The site on this NUDIX family hydrolase posed a mixed chemical problem: acidic side chains lay beside a nonpolar patch and loops containing asparagines. A binder covering such a surface has to replace the water around the polar groups while also fitting against the hydrocarbon next to them.

Target sequence: MKIKQVVGIAFIENNKLLIVQSRNSSKTNSYTFIGGGVEEGETLVEAAKREVSEEIHSGFTIKDEELELVFEKTEQAASDPNLTISMHVFLAHKKINVPLIPNNEILIYHWYSMDEDYNVSNSIRDFLEYAKENNIIANDLKR

Starting nanobody (VHH) sequence: EVQLVESGGGLVQAGGSLRLSCVASGITVENSYLAWYRQPPGNERDWVATIGKRHISYADSVKGRFTVSRDNAKNTLYLQMNSLEPEDTATYYCWDFLSQIWGQGTLVTVSS

Backbone model:
């Protein structure tokens, strides 16, 4: 059994979650966390810091003590039944104070409200259920 | 209306201890996702600790020295600060994630 370690970073501002569409996720019109795979020799926190700086802007950085590991889940990969994905979601304690500018890596940045009809990843759906259950994000939608 | 009121700050010598309180109204601390932040003079607000229903986390700079807790009967959040250092000097705030309400803050000054 192979295990792939993946980090996701949840930026929550004004009761909305930052979601992104990368070059890869655009192939299925899906949206994911800022994040990605943990490289050999990295800790989870090191991977999270690297992914933030790569995917937001080289000038925006986040410190270890601004990242709080809050949610973890493992699933078998849909494309490979012998591959297990271990997802680790960090809540970010730093606001994004730079422009979110599309680039070769990230094509779309969006502040997602749960009443919107976006094709978000299973990990985002699972995290948002956890966040609602734990009062990290509001559950109330006014319609 | 949600309100958070911090208290317990003051002047303390390095190596000393203080306990901060955050009394809540309009929310129930037992079911809330609450955090302590601090703002050193002339600096941005930094995360210190978080307490949720079954979750407690600390920033690396305070691990082993600070303990967050709550008293559900008094609807109060606490921050026990031990082995205080001059770098801990800041205004300390409590924060409720769901309501996005800050307290007014309480000043802690650690002298060398």
């Amino acid at each position: 059994m192979k295990i792939k370690q993946v980090v996701g970073i949840a930026f929550i501002e004004n009761n909305k979650l930052l979601i992104v569409q990368s070059r890869n996720s655009s192939k299925t019109n899906s949206y994911t966390f800022i994040g990605g795979g943990v490289e050999e020799g990295e800790t989870l926190v090191e991977a999270a810091k690297r992914e933030v700086s790569e995917e937001i802007h080289s000038g925006f950085t986040i410190k270890d003590e601004e990242l709080e590991l809050v949610f973890e889940k493992t699933e078998q990969a849909a494309s490979d039944p012998n591959l297990t994905i271990s997802m680790h979601v960090f809540l970010a304690h730093k606001k994004i104070n730079v422009p979110l500018i599309p680039n070769n890596e990230i094509l779309i940045y969006h502040w997602y409200s749960m009443d919107e009809d976006y094709n978000v990843s299973n990990s985002i759906r699972d995290f948002l259920e956890y966040a609602k259950e734990n009062n990290i994000i509001a559950n109330d939608l006014k319609r | 209306e949600v309100q958070l009121v911090e208290s317990g700050g003051g002047l303390v010598q390095a190596g000393g201890s203080l306990r901060l309180s955050c009394v809540a109204s309009g929310i129930t601390v037992e079911n809330s996702y609450l955090a302590w932040y601090r703002q050193p003079p002339g600096n941005e607000r930094d995360w210190v600790a978080t307490i949720g229903k079954r979750h407690i986390s600390y920033a690396d700079s305070v691990k082993g020295r600070f303990t967050v807790s709550r008293d559900n009967a008094k609807n109060t959040l606490y921050l026990q600060m031990n082995s205080l250092e001059p770098e801990d000097t800041a205004t300390y705030y409590c924060w409720d994630f769901l309501s996005q309400i800050w307290g007014q803050g309480t000043l802690v000054t650690v002298s060398s």

All structures here were modelled, and every effect on binding is a prediction drawn from them, with nothing measured. Residues are numbered sequentially along each chain, without an antibody numbering scheme.

In the starting model, binder Y33, T50, H55 and S57 formed hydrogen bonds with target E68, and the binder's framework residues Y37 and W47 rested against target H93. In CDR3, binder F97 and L98 lay along the target loop from N135 to A138. This nanobody was the initial working design.

The first variant carried N31T in CDR1, where the asparagine made a backbone hydrogen bond to target N135. It ranked about level with the working design and was not kept. Threonine made the same bond, which presumably survived because it did not depend on the side chain.

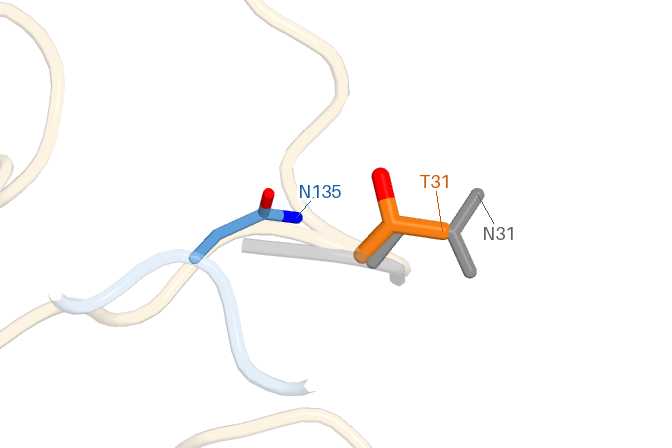
Binder N31T beside target N135, with the old side chain in gray, the new one in orange and the target in blue. Each close-up shows one of several predicted models, with close polar atoms joined by dashes; some don't hold up in repeat predictions, and the text doesn't count them.

L98T replaced the CDR3 leucine that lay against target N135, I137 and A138. This variant ranked worse, and leucine stayed. The threonine still touched I137 and A138 and formed a hydrogen bond to the backbone of N135, while binder Y33 also gained contact with N135. The added contacts do not explain the decline, although a polar side chain that branches close to the backbone may have fitted this loop poorly.

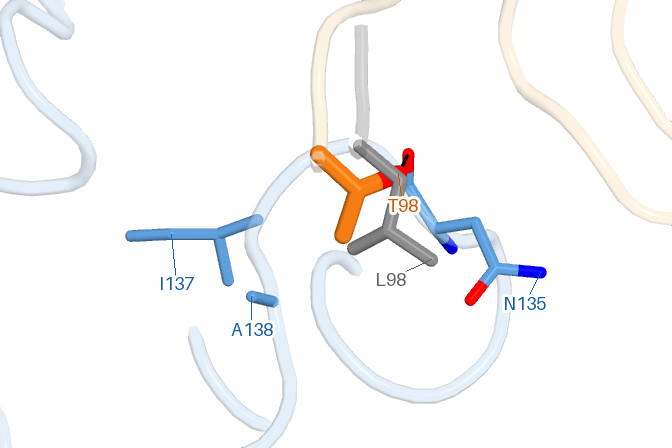
Binder L98T with target N135, I137 and A138.

In CDR2, S57N changed a serine that touched target E68 and was hydrogen-bonded to it. The result ranked far worse, and the substitution was dropped. The variant could not be placed reliably on the target, so its contacts were unknown. Asparagine can also donate a hydrogen bond, but its longer side chain may have been unable to do so from where the small hydroxyl sat.

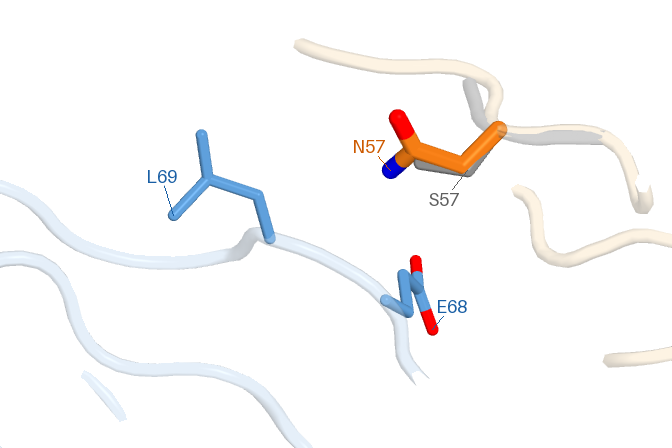
Binder S57N laid onto the earlier design's pose, with target E68 and L69.

Y33T exchanged the CDR1 tyrosine, which donated a hydrogen bond to target E68 and leaned on target I136. It ranked far worse than the working design, which kept its tyrosine. No dependable binding pose emerged. Threonine has a hydroxyl too, but it probably lacked the reach and the surface that the ring supplied.

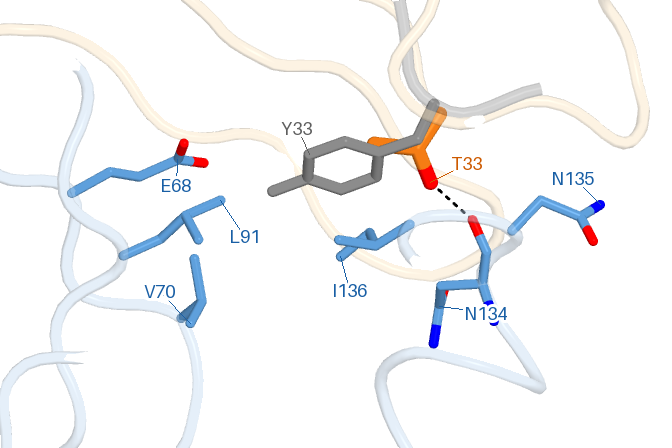
Binder Y33T with target E68, V70, L91 and N134 to I136.

At the same position, Y33F removed the hydroxyl that bonded to target E68 and left the ring that met target I136. The ranking was essentially unchanged, and tyrosine remained. Phenylalanine lost the hydrogen bond and lay against target N134 and I136. This suggested that the aromatic ring mattered more here than the hydroxyl.

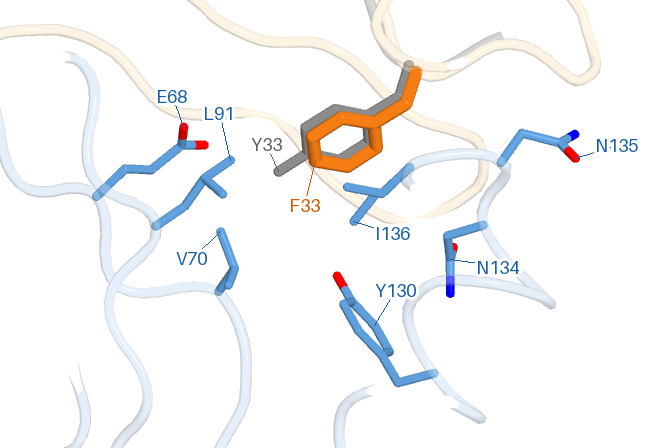
Binder Y33F among target residues including E68, N134 and I136.

Y33W put a larger ring system in place of that tyrosine, with its contacts to target E68 and I136. The variant ranked better and became the working design. Tryptophan made no hydrogen bond to E68, but it spread across target V70, Y130, N134 and I136. Elsewhere, binder D46 no longer sat close to the like charge of target E66. The likeliest explanation was that the indole covered more of this largely nonpolar patch, perhaps helped by reduced repulsion.

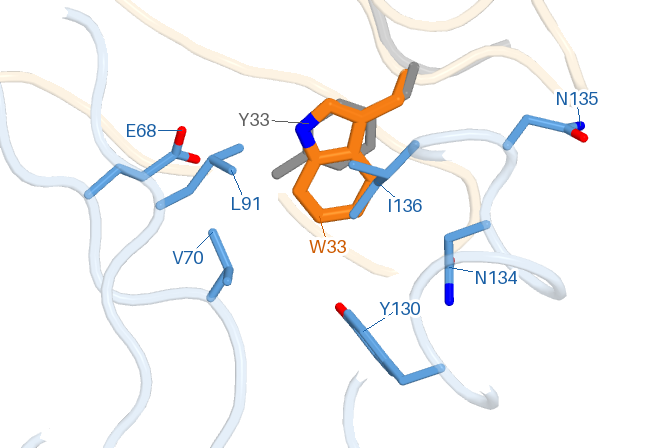
Binder Y33W among target residues including V70, Y130, N134 and I136.

With W33 in place, T50D altered a CDR2 threonine that sat against target E68 and shared a hydrogen bond with it. This ranked far worse and was discarded. The modelling gave no trustworthy arrangement of the complex. A plausible cause was that a hydrogen bond donor had become a carboxylate, facing another carboxylate on the target.

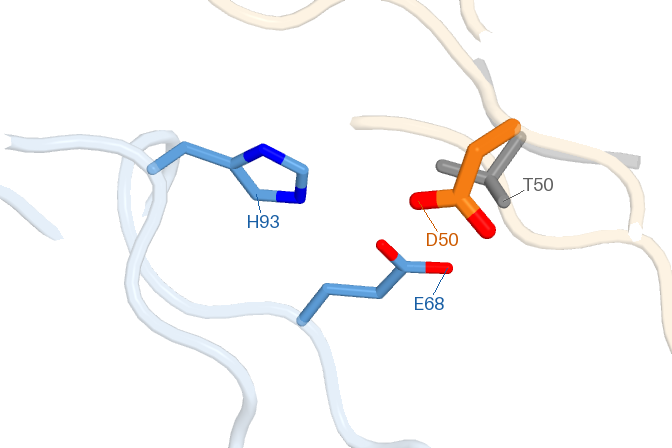
Binder T50D superimposed on the earlier design's pose, with target E68 and H93.

L98E introduced an acid where leucine touched target N135, I137 and A138. The variant ranked far worse, leaving the working design as it was. Glutamate stayed against N135 and A138 but lost I137, and the hydrogen bond from binder S61 to target E65 also disappeared. The new charge had no evident partner, so the cost of partly removing it from water may have gone unpaid.

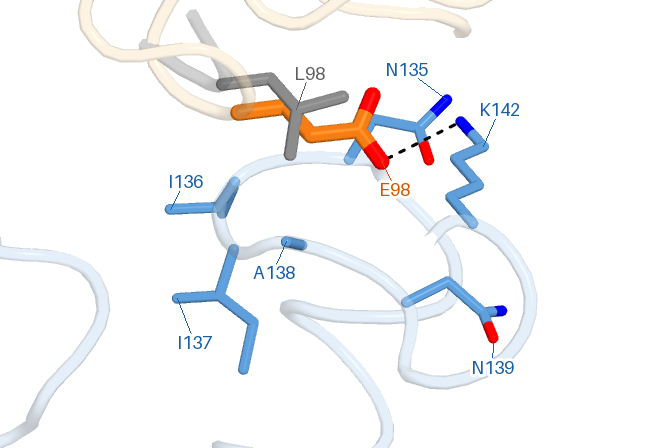
Binder L98E with target N135 to N139 and K142.

Another variant, L98W, set an indole in place of the same leucine along target N135, I137 and A138. It ranked far worse and was not carried forward. Without a reliable pose there were no new contacts to inspect. The large, rigid side chain may have kept CDR3 from settling against the target loop.

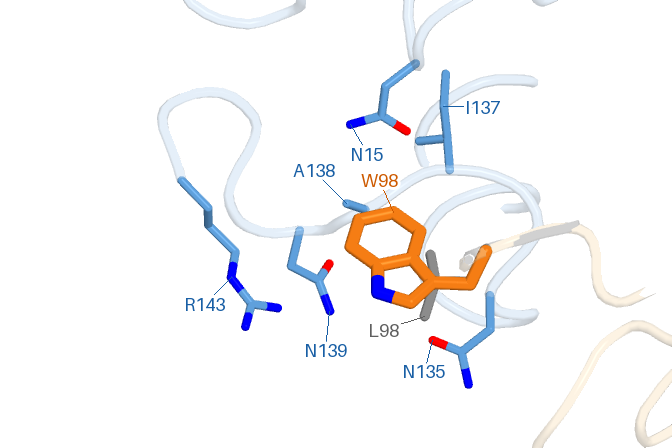
Binder L98W laid onto the earlier design's pose, near target residues including N15, N135, I137 and A138.

N31T was then made in the W33 background, again replacing the asparagine whose backbone bonded to target N135. Here it ranked better, and T31 joined W33 in the working design. The backbone hydrogen bond was the same as before, so the contacts did not account for the gain. The two results for this substitution suggested that its effect depended on the surrounding sequence, possibly on the nearby residue 33.

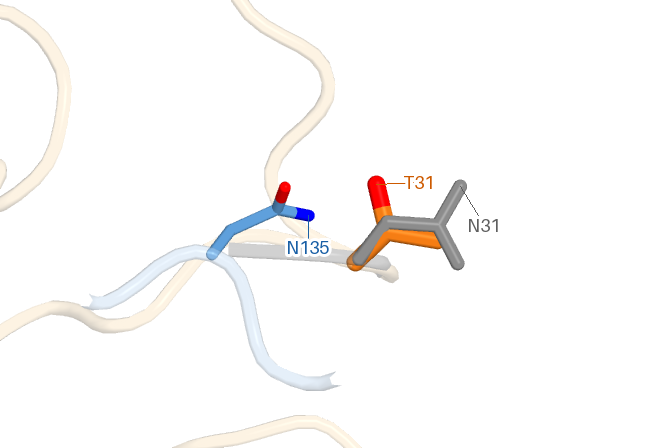
Binder N31T next to target N135.

F97Q replaced the CDR3 phenylalanine that nestled against target L91, H93 and I136. The design ranked worse with glutamine, so phenylalanine was retained. Glutamine still touched I136 and gained a hydrogen bond to its backbone, but it lost L91 and H93. The polar bond apparently did not compensate for the ring's wider coverage of a mostly nonpolar surface.

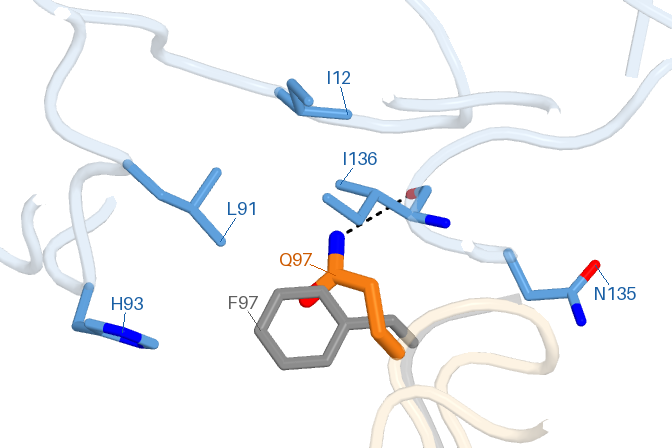
Binder F97Q with target I12, L91, H93, N135 and I136.

L98Y placed a phenol where leucine met target N135, I137 and A138. The ranking was far worse, and the variant was set aside. Its position on the target was too uncertain to interpret. As with tryptophan, an aromatic ring was probably more than this position could accommodate.

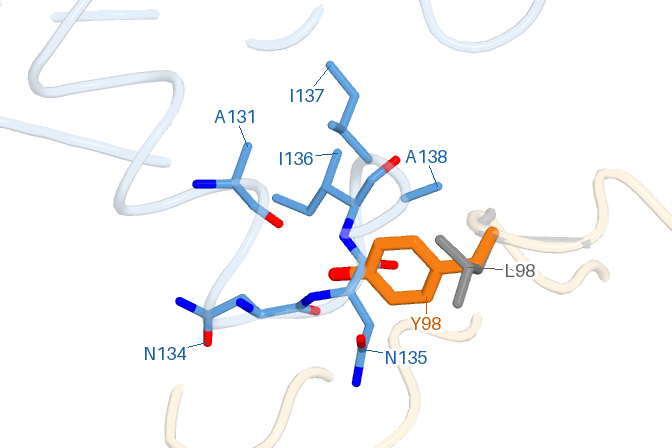
Binder L98Y overlaid on the earlier design's pose, with target A131 and N134 to A138.

T50E swapped the threonine hydrogen-bonded to target E68 for a glutamate. It ranked far worse, and threonine stayed. No convincing complex was predicted. Glutamate's extra length did not avoid the outcome seen with aspartate, which was consistent with repulsion from E68, although loss of the hydroxyl or crowding could also have contributed.

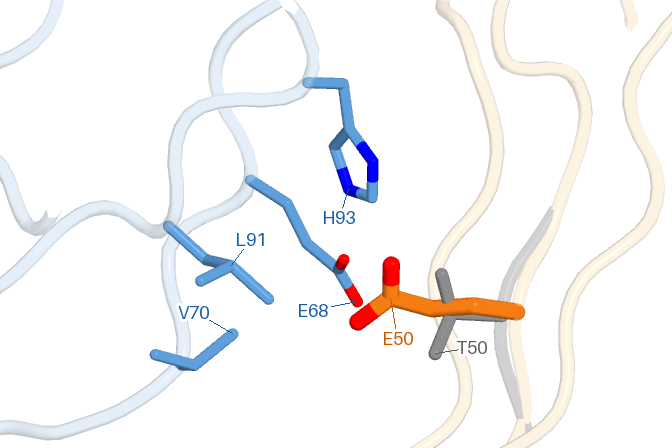
Binder T50E laid onto the earlier design's pose, with target E68, V70, L91 and H93.

L98A cut the leucine that contacted target N135, I137 and A138 back to a methyl group. This variant ranked better and was adopted, with T31 and W33 retained. Alanine gave up I137 but still touched N135 and A138, and its backbone now formed hydrogen bonds with target N15 and with the backbone of N135. Binder E44 and D60 were no longer close to the like charges of target E66 and D64, respectively, and binder F97 lost contact with target H93. A small side chain probably let the main chain approach the target loop and the nanobody shift slightly. That reading fitted the poorer results with glutamate and the aromatics, and with threonine if its branching obstructed the same approach.

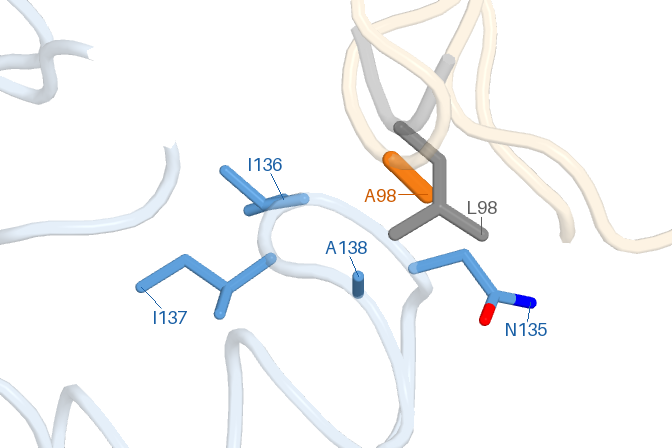
Binder L98A with target N135, I136, I137 and A138.

W33Y restored the starting tyrosine where tryptophan spanned target V70, Y130, N134 and I136. The reversion ranked worse, and tryptophan was kept. Tyrosine recovered its hydrogen bond to target E68 but held only I136 of that patch. Broad ring contact again seemed to be worth more at this position than the polar bond.

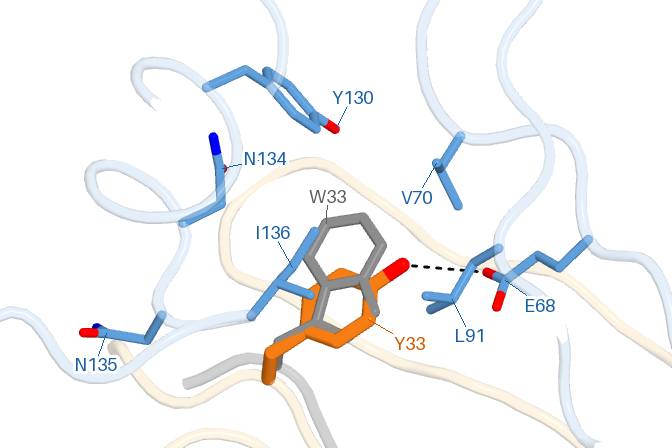
Binder W33Y among target residues including E68, V70, Y130, N134 and I136.

The best design overall carried N31T, Y33W and L98A. It ranked far better than the starting nanobody, and its interface was predicted with confidence.

Final sequence: EVQLVESGGGLVQAGGSLRLSCVASGITVETSWLAWYRQPPGNERDWVATIGKRHISYADSVKGRFTVSRDNAKNTLYLQMNSLEPEDTATYYCWDFASQIWGQGTLVTVSS

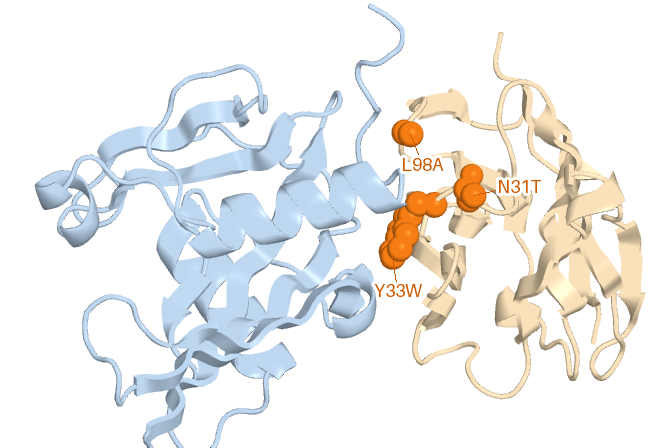
The whole final complex, with the target in pale blue, the binder in pale orange and the side chains that differ from the start as orange spheres.

Taken together, the predictions favored aromatic side chains over the target's nonpolar surface. At binder position 33, tryptophan did best, reaching target V70, Y130, N134 and I136, and at position 97 phenylalanine was preferred to glutamine against target L91 and I136. Along the target loop at N135 they favored backbone hydrogen bonds, with alanine at binder position 98 and, once W33 was present, threonine at 31.

Around target E68, the favored design kept small hydroxyl donors at binder positions 50 and 57. Binder H55 also bonded to E68, Y37 and W47 covered target H93, and S61 bonded to target E65, though none of those positions was varied. The predictions argued against acids at binder positions 50 and 98, aromatic bulk or threonine at 98, asparagine at 57, and trading the ring at 33 or 97 for a smaller polar side chain.